# Minibinder designs against an NAD(P)-binding domain-containing protein

The target was an NAD(P)-binding domain-containing protein from the Terrabacteria group.

Target sequence: MARLRVAVLGLGEAGSAIAQDLLLAGAEVVGFDPVPEKTVPGLLRAQSEAEAAEGASLVLSVNWARVAREVAEKVAPVLRPGQVYADLLSTRQNWGPPL

Starting binder sequence: MPDRLVTVTIEQQDENGRVLASVTLTVTERQIRMLRVVLRSLARLGIVRGRIYRVDESGRPVEVLSAGDGPWSLVDQ

Structure prediction before any mutation:
């Protein structure tokens, strides 16, 4: 069975933990973080958010709110039918409820 | 298992089991397996806010749910 490709955009504490869980579950994980040293064992690093997202069946953005918007703007032009994009707010500095 | 499309529901429930929000996705079985992993990870990490989009036939992301505080779970079919 071919492994499902999952993109993880943002490799802070939360994104790295999610990526590790996905790798253990047998996914092919492609990641990106602007900090080049951020990675996990077994993860394939892309050179950009769009490169990581292109060809992935699931695209997970794990960033706080301002960064998450910027990532979405970079990724939206390369999304294709059938992909699922999840904007998952990292909670290191909590993004409080808006209203 | 072939890449057939199935429809699944992701729910957010309160402490009494009342459904506060739900989203319905039409996805492949392989996507469901990995979504299950992701949702378990989110619960362990305390990540309860997010937006989920499915990309439609025109290539536009279609927001299917933006929900408040979680947790989120897949509803088995």
């Amino acid at each position: 069975m071919a492994r499902l490709r999952v993109a993880v955009l943002g490799l802070g504490e939360a994104g790295s933990a999610i990526a590790q869980d996905l790798l253990l579950a047998g996914a092919e994980v492609v990641g990106f973080d602007p900090v080049p040293e951020k990675t996990v064992p077994g993860l394939l690093r892309a050179q950009s958010e769009a490169e990581a997202a292109e060809g992935a069946s699931l695209v997970l953005s794990v960033n706080w709110a301002r960064v998450a918007r910027e990532v979405a703007e970079k990724v939206a032009p390369v999304l294709r039918p059938g992909q699922v994009y999840a904007d998952l707010l990292s909670t290191r500095q909590n993004w409080g409820p808006p209203l | 298992m072939p890449d057939r499309l199935v429809t699944v529901t992701i729910e957010q429930q309160d402490e009494n089991g009342r459904v506060l929000a739900s989203v319905t996705l039409t996805v492949t079985e392989r996507q469901i397996r990995m979504l299950r992993v992701v949702l378990r990870s989110l619960a362990r990490l305390g990540i309860v806010r997010g937006r989920i989009y499915r990309v439609d036939e025109s290539g536009r992301p279609v927001e299917v749910l933006s929900a408040g505080d979680g947790p989120w779970s897949l509803v088995d079919q």

Every structure and outcome here reflects how a predictive model saw the interface, and none was measured at the bench.

## Design 1: R30A

R30A left predicted binding about the same as that of the starting design, which remained the running best. Arg30, in the binder's helix, had rested against target Met1 and Leu4 and hydrogen-bonded to the backbone of Ala2. Alanine kept only the Leu4 contact. The long arginine's reach to the target's N-terminus therefore seemed to contribute little, perhaps because chain ends tend to be mobile and exposed to water.

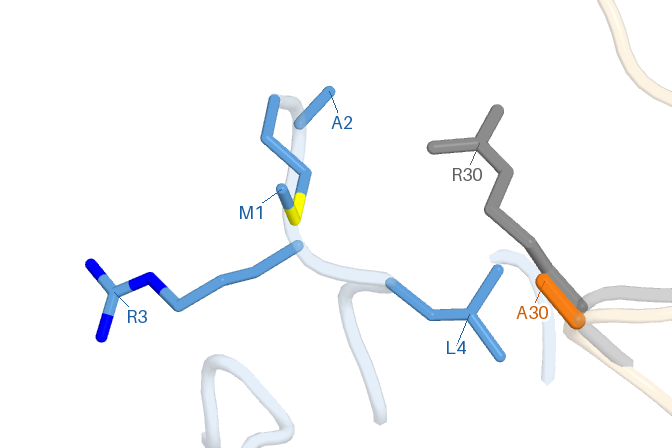
R30A beside target Met1, Ala2, Arg3 and Leu4, with the old side chain in gray, the new one in orange and target residues in blue. The close-ups each come from a single predicted structure, whose polar contacts are dashed; a bond that most other predictions lack is treated as absent in the text.

## Design 2: V37N + R51M + I52F

V37N + R51M + I52F was strongly disfavored by the calculation and was dropped. No reliable bound arrangement emerged, so only the old contacts could be read. Binder Val37 had packed against target Asp21, Leu22 and Ala25, a partly nonpolar surface that asparagine may have suited poorly. In the binder's third strand, Arg51 had paired its backbone with target Asp87, while Ile52 had grazed Val84, Tyr85 and Ala86. A phenyl ring might have crowded this strand pairing, but the three effects could not be separated.

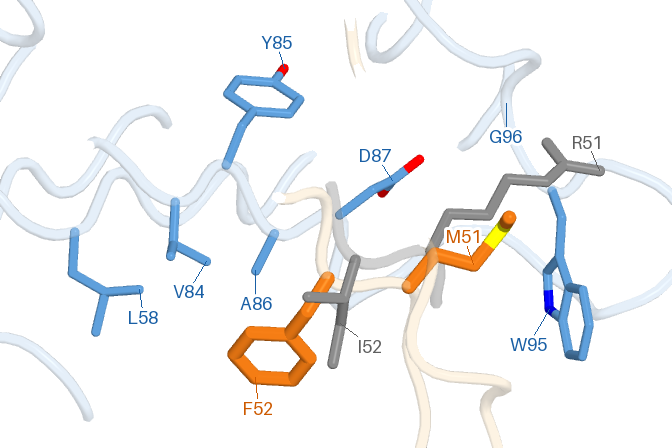
R51M and I52F with target Leu58, Val84 to Asp87, Trp95 and Gly96.

## Design 3: L5P + R30G + M34Y + R49A

L5P + R30G + M34Y + R49A was predicted to be harmless, but did not displace the running best. Binder Met34 had lain against target Leu4, Val6, Leu22, Ala25 and Ala27. Tyrosine kept this nonpolar patch covered and added hydrogen bonds to the backbones of Gly26 and Ala27.

Elsewhere in the binder, Gly30 only brushed target Leu4, Ala49 lacked the backbone bond that Arg49 had made with target Leu89, and Gln31 stopped packing on target Ser57. Position 5 had no lasting contact before or after. Gains and losses may have cancelled, or each may have been small.

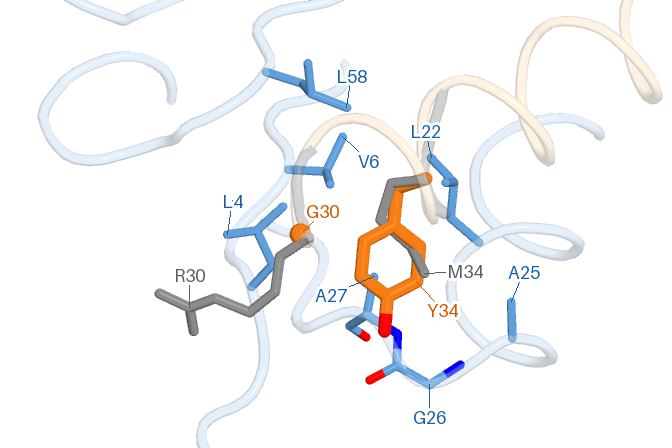
M34Y and R30G among target Leu4, Val6, Leu22, Ala25, Gly26, Ala27 and Leu58.

## Design 4: L35P + S41T + R49Q + Y53F

With L35P + S41T + R49Q + Y53F, predicted binding was much weaker, and the set was discarded. The complex could not be modelled with confidence. Binder Leu35 had packed on target Leu58 from within the helix, where proline removes a backbone hydrogen-bond donor and often causes a kink. That made L35P a plausible, though unproven, cause.

The other mutations were milder. Binder Ser41 had hydrogen-bonded to target Asp21, Arg49 had bonded to the Leu89 backbone, and Tyr53 had both paired with and packed on Tyr85. Their replacements could in principle have done the same.

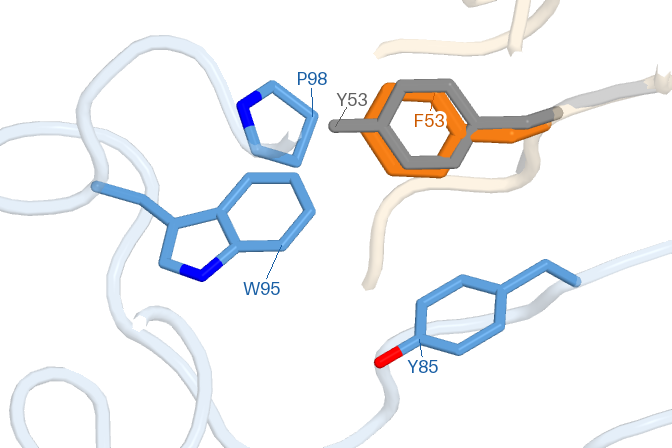
Y53F near target Tyr85, Trp95 and Pro98.

## Design 5: V55S

V55S came out level with the running best by the score and was not adopted. Val55, in the binder's third strand, had packed against target Leu79, Arg80, Pro81 and Gln83 and formed backbone hydrogen bonds with Gly82 and Gln83. Serine retained just a faint touch on Gln83. The contacts did not explain why so large a loss cost so little, and this end of the strand was apparently less important than it looked.

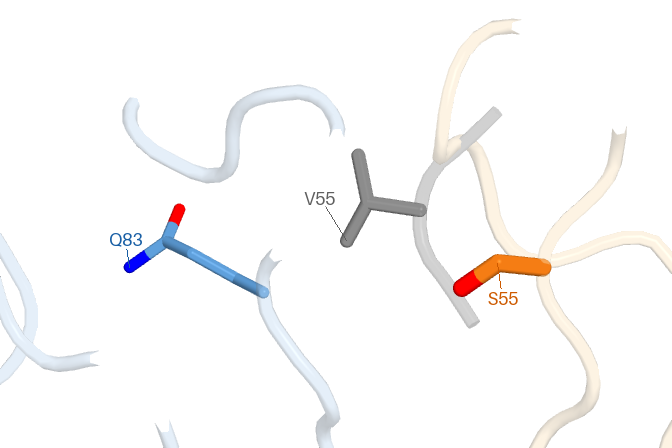
V55S beside target Gln83, with the old binder superimposed on the new pose.

## Design 6: V37L + S41N + R51Y + D56M

V37L + S41N + R51Y + D56M was predicted to bind more weakly and was not kept. The binder shifted on the target. Its Leu37 held target Leu22 but lost valine's contacts with Asp21 and Ala25, while Asn41 kept a hydrogen bond to Asp21 and packed on Ile18 and Asp21. Tyr51 lost the backbone pairing with target Asp87, and Met56 lost a slight touch on Pro81.

Unchanged residues were affected too: binder Met34 left target Val6, and Leu45 left Ala17 and Ile18. Poorer seating of the helix may have outweighed the new packing at position 41.

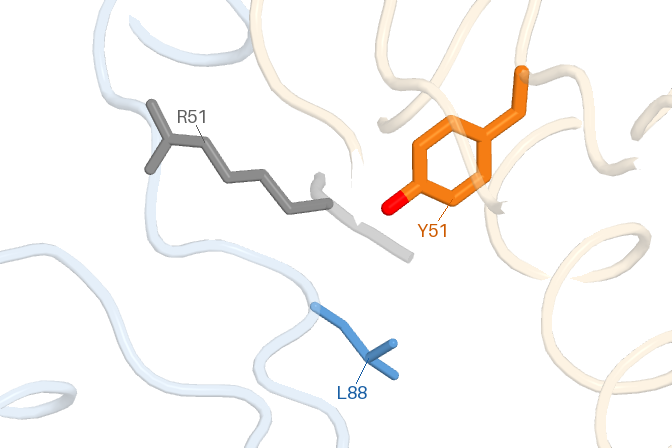
R51Y near target Leu88, with the old binder superimposed on the new pose.

## Design 7: R30A + D56R + G59N

The calculation was indifferent to R30A + D56R + G59N, so the running best stood. Binder Ala30 again gave up the reach to target Met1 and Ala2, this time only skimming Leu4. Arg56 brushed target Pro81 as the aspartate had, despite the reversed charge. Asn59 gained a hydrogen bond to the backbone of target Pro77, and binder Leu25 came to rest on target Val84. The new bond may have been worth little because polar groups at an interface's rim can bond to water instead.

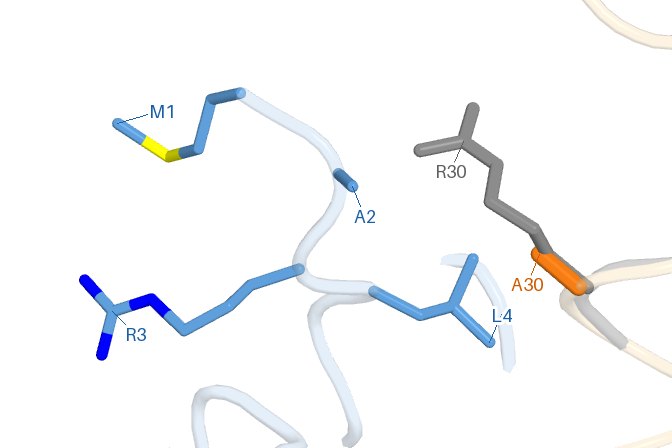
R30A with target Met1, Ala2, Arg3 and Leu4.

## Design 8: Q31E + L35Y + L42I

Q31E + L35Y + L42I was inferior by the score and was set aside. Binder Gln31 had hydrogen-bonded to the backbones of target Ser57 and Gly82 and packed on Ser57 and Leu58. Glutamate lost all of this and touched Leu4 instead. A carboxylate cannot donate hydrogen bonds to backbone carbonyls and is costly to bury, which may have accounted for the decline.

The accompanying mutations could not be cleared, however. Binder Tyr35 kept target Leu58 and added Val84, Ile42 kept Leu88, and the unchanged Met34 lost Val6.

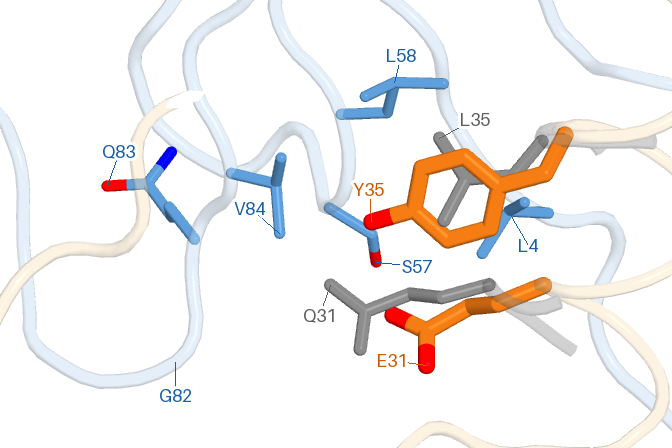
Q31E and L35Y with target Leu4, Ser57, Leu58, Gly82, Gln83 and Val84.

## Design 9: R51I

R51I made no appreciable difference to predicted binding and was not carried forward. Isoleucine had no persistent target contact, so binder Arg51's backbone bond to target Asp87 disappeared, as did the one between binder Val55 and target Gly82. The strand pairing seemed able to loosen at its ends without penalty, and arginine was evidently not required at position 51.

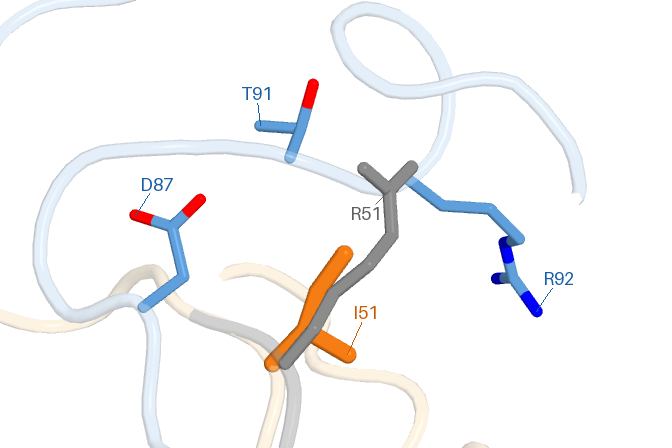
R51I near target Asp87, Thr91 and Arg92.

## Design 10: M34K + V38I + I47L + R51Q

M34K + V38I + I47L + R51Q was predicted to be very harmful, leaving the running best unchanged. No trustworthy pose was obtained. Lysine would have brought a charge to the nonpolar patch around target Leu4, Val6 and Leu22 that binder Met34 had covered. Isoleucine added bulk where binder Val38 had fitted against target Leu22 and Leu60. Either could have unseated the helix.

Binder Ile47 had only grazed target Ala14, Ile18 and Leu89, and Arg51 had already proved replaceable, making those positions less obvious suspects.

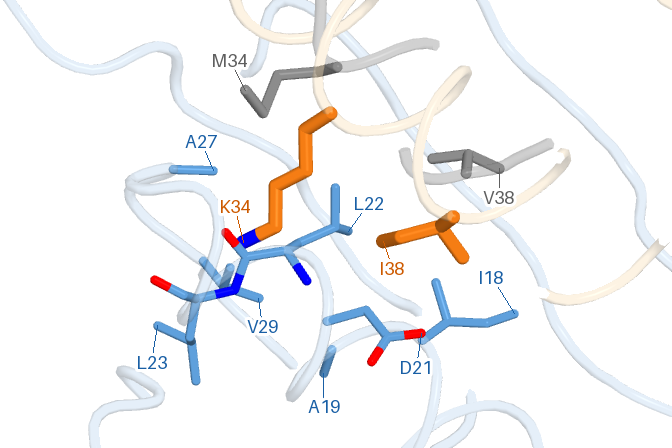
M34K and V38I with target Ile18, Ala19, Asp21, Leu22, Leu23, Ala27 and Val29, the variant superimposed on the earlier design's pose.

## Design 11: R33F

R33F was neutral in the calculation and was not retained. Arg33, on the binder's helix, had made a glancing contact with target Met1, and phenylalanine made an equally slight one with Ala25. Binder Met34 lost target Val6. The ring probably sat too far toward the rim to bury useful surface.

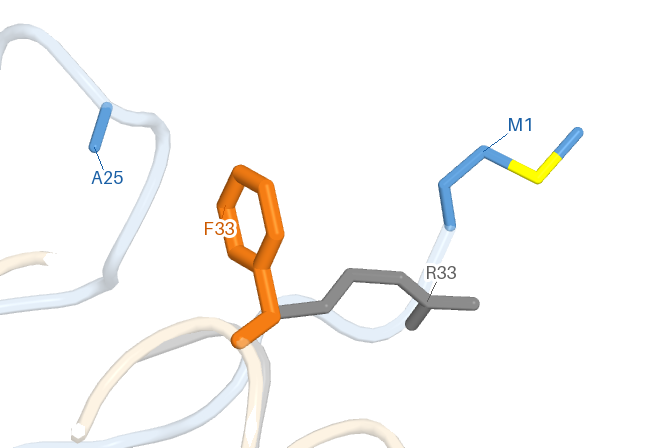
R33F with target Met1 and Ala25.

## Design 12: Q31H + L42I + V55S + E57K

Q31H + L42I + V55S + E57K was far inferior by the score, and the starting design remained the running best. The model found no convincing complex. Histidine's rigid ring may have fitted poorly where binder Gln31 had reached the backbones of target Ser57 and Gly82. L42I altered the branching of a side chain lying on target Leu88, and had also been part of the weaker Design 8. V55S had been tolerated alone, and binder Glu57 had hardly reached target Pro81. The cause remained unresolved.

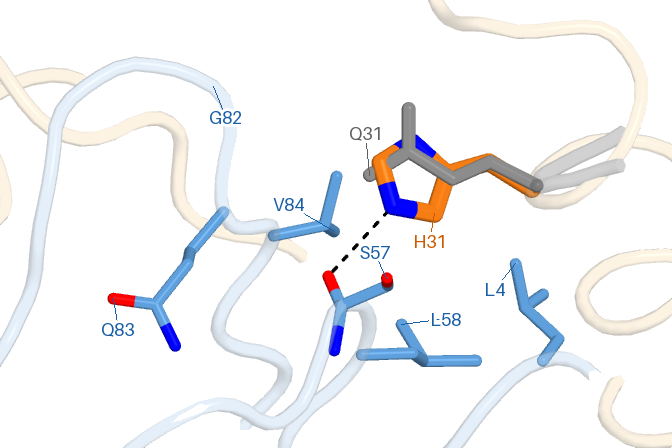
Q31H with target Leu4, Ser57, Leu58, Gly82, Gln83 and Val84.

## Design 13: R30A + I52L + R54V + E57A

R30A + I52L + R54V + E57A was favored by the calculation and became the running best. In the binder's third strand, Leu52 packed on target Val84, which isoleucine had only grazed. Val54 lightly touched target Gln83 and Val84, Ala57 still brushed Pro81, and Ala30 kept Leu4. Binder Gln31 lost its packing on target Leu58, and Met34 lost Ala25.

Since R30A had been neutral alone, the gain probably involved the other mutations. Leucine's different branching may have improved the fit, and valine favors strand structure, but neither was tested separately.

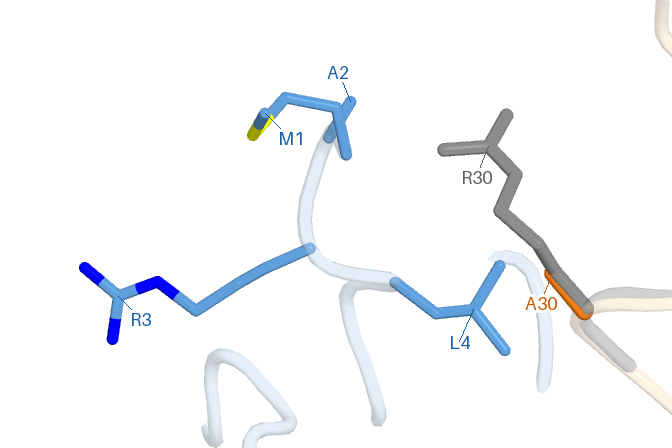
R30A next to target Met1, Ala2, Arg3 and Leu4.

## Design 14: Q31L

Q31L was predicted to bind more tightly than Design 13 and replaced it as the running best. Leucine gave up binder Gln31's hydrogen bonds to the backbones of target Ser57 and Gly82, kept the packing on Ser57, and added Leu4 and Val84. Further away, binder Met34 regained target Ala25, Arg51 packed on Pro97, and Trp72 packed on Leu88.

As a single mutation, Q31L could be credited with the gain. The site appeared to value nonpolar burial above hydrogen bonding, consistent with the poorer designs containing glutamate or histidine there.

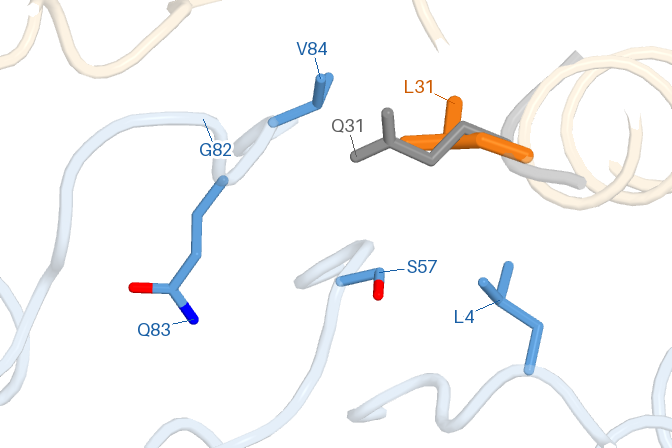
Q31L with target Leu4, Ser57, Gly82, Gln83 and Val84.

## Design 15: L35N + V37Y + L52E

Predicted binding was far weaker with L35N + V37Y + L52E, so Design 14 stayed the running best. No dependable pose remained. Binder Leu35 had covered target Leu58, and Leu52 had lain on Val84 and Ala86, so asparagine and glutamate would have set polar groups against nonpolar surfaces. Tyrosine may also have been too large for Val37's place against target Asp21, Leu22 and Ala25. Any or all could have contributed.

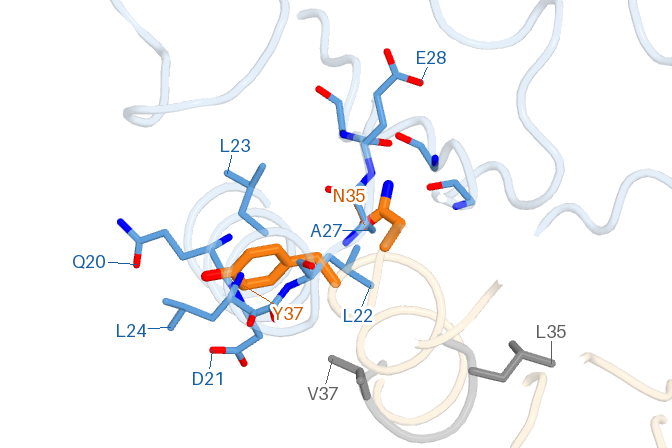
V37Y and L35N with target Leu4, Val6, Gln20 to Leu24 and Ala27 to Val29, the variant superimposed on the earlier design's pose.

## Design 16: V75D

V75D was disfavored by the calculation and was dropped. Neither valine nor aspartate at this binder loop position stayed in contact with the target, so the contacts offered no explanation. An effect on the binder's own fold or charge was possible.

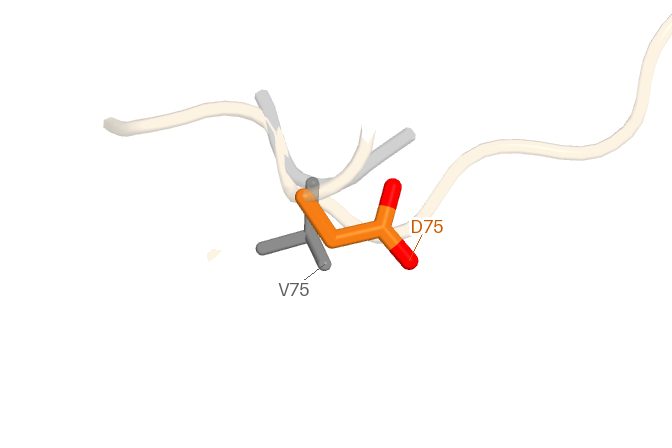
V75D, with no target residue close enough to be drawn.

## Design 17: L39F + S41R + L74V

L39F + S41R + L74V was superior to Design 14 by the score and became the running best. Binder Ser41 had simply hydrogen-bonded to target Asp21. Arginine formed a salt bridge with it and packed along Ala17, Ile18 and Asp21, its long chain and charged tip suiting this mixed surface. Binder Arg44 lost its own salt bridge to Asp21, while Met34 lost target Val6 and Val37 lost Ala25.

Neither position 39 nor 74 had lasting target contact before or after. S41R was thus the likeliest source of the gain, although the other two could have acted through the binder's fold.

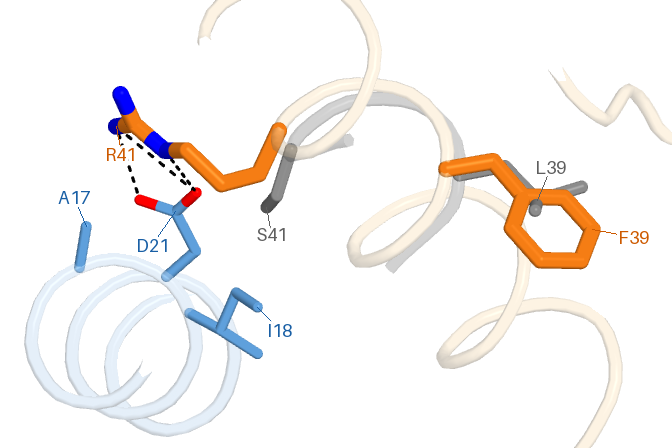
S41R and L39F with target Ala17, Ile18 and Asp21.

## The overall best design

Design 17 was the overall best, carrying R30A + Q31L + L39F + S41R + I52L + R54V + E57A + L74V. Its interface was modelled with confidence, and its predicted binding was far stronger than that of the starting design.

Final binder sequence: MPDRLVTVTIEQQDENGRVLASVTLTVTEALIRMLRVVFRRLARLGIVRGRLYVVDASGRPVEVLSAGDGPWSVVDQ

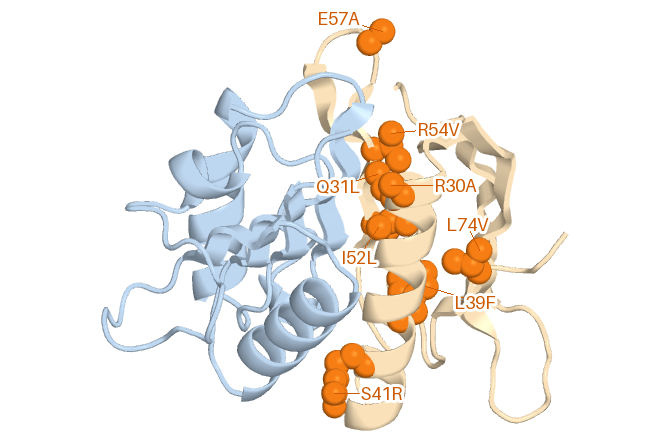
The whole final complex, with the target in pale blue, the binder in pale orange and side chains that differ from the start as orange spheres.

## What this target wants from a binder

The predictions favored a helix with a nonpolar face. Binder Leu31 lay on target Ser57 and Val84, Met34 on Leu4, Leu22, Ala25 and Ala27, and Leu35 on Leu58. The compact Val37 and Val38 met target Leu22, while Leu42 and Leu45 covered Leu88 and Ala14. Leucine at 31 had the clearest support, and tyrosine at 34 was tolerated in combination. At position 41, the best design used a long, positive side chain to reach target Asp21.

Beside the helix, the predictions favored a strand paired with the target's backbone, with binder Tyr53 against target Tyr85 and a nonpolar Leu52 on Val84 and Ala86. Binder positions 30, 33, 51 and 55 each accepted a substitution with little effect.

The calculations argued against charged or polar replacements at binder positions 31, 34, 35 and 52, proline within the helix, and extra bulk at 37 or 38, though all these warnings came from combined mutations. Aspartate at 75 was disfavored on its own, despite making no lasting contact with the target.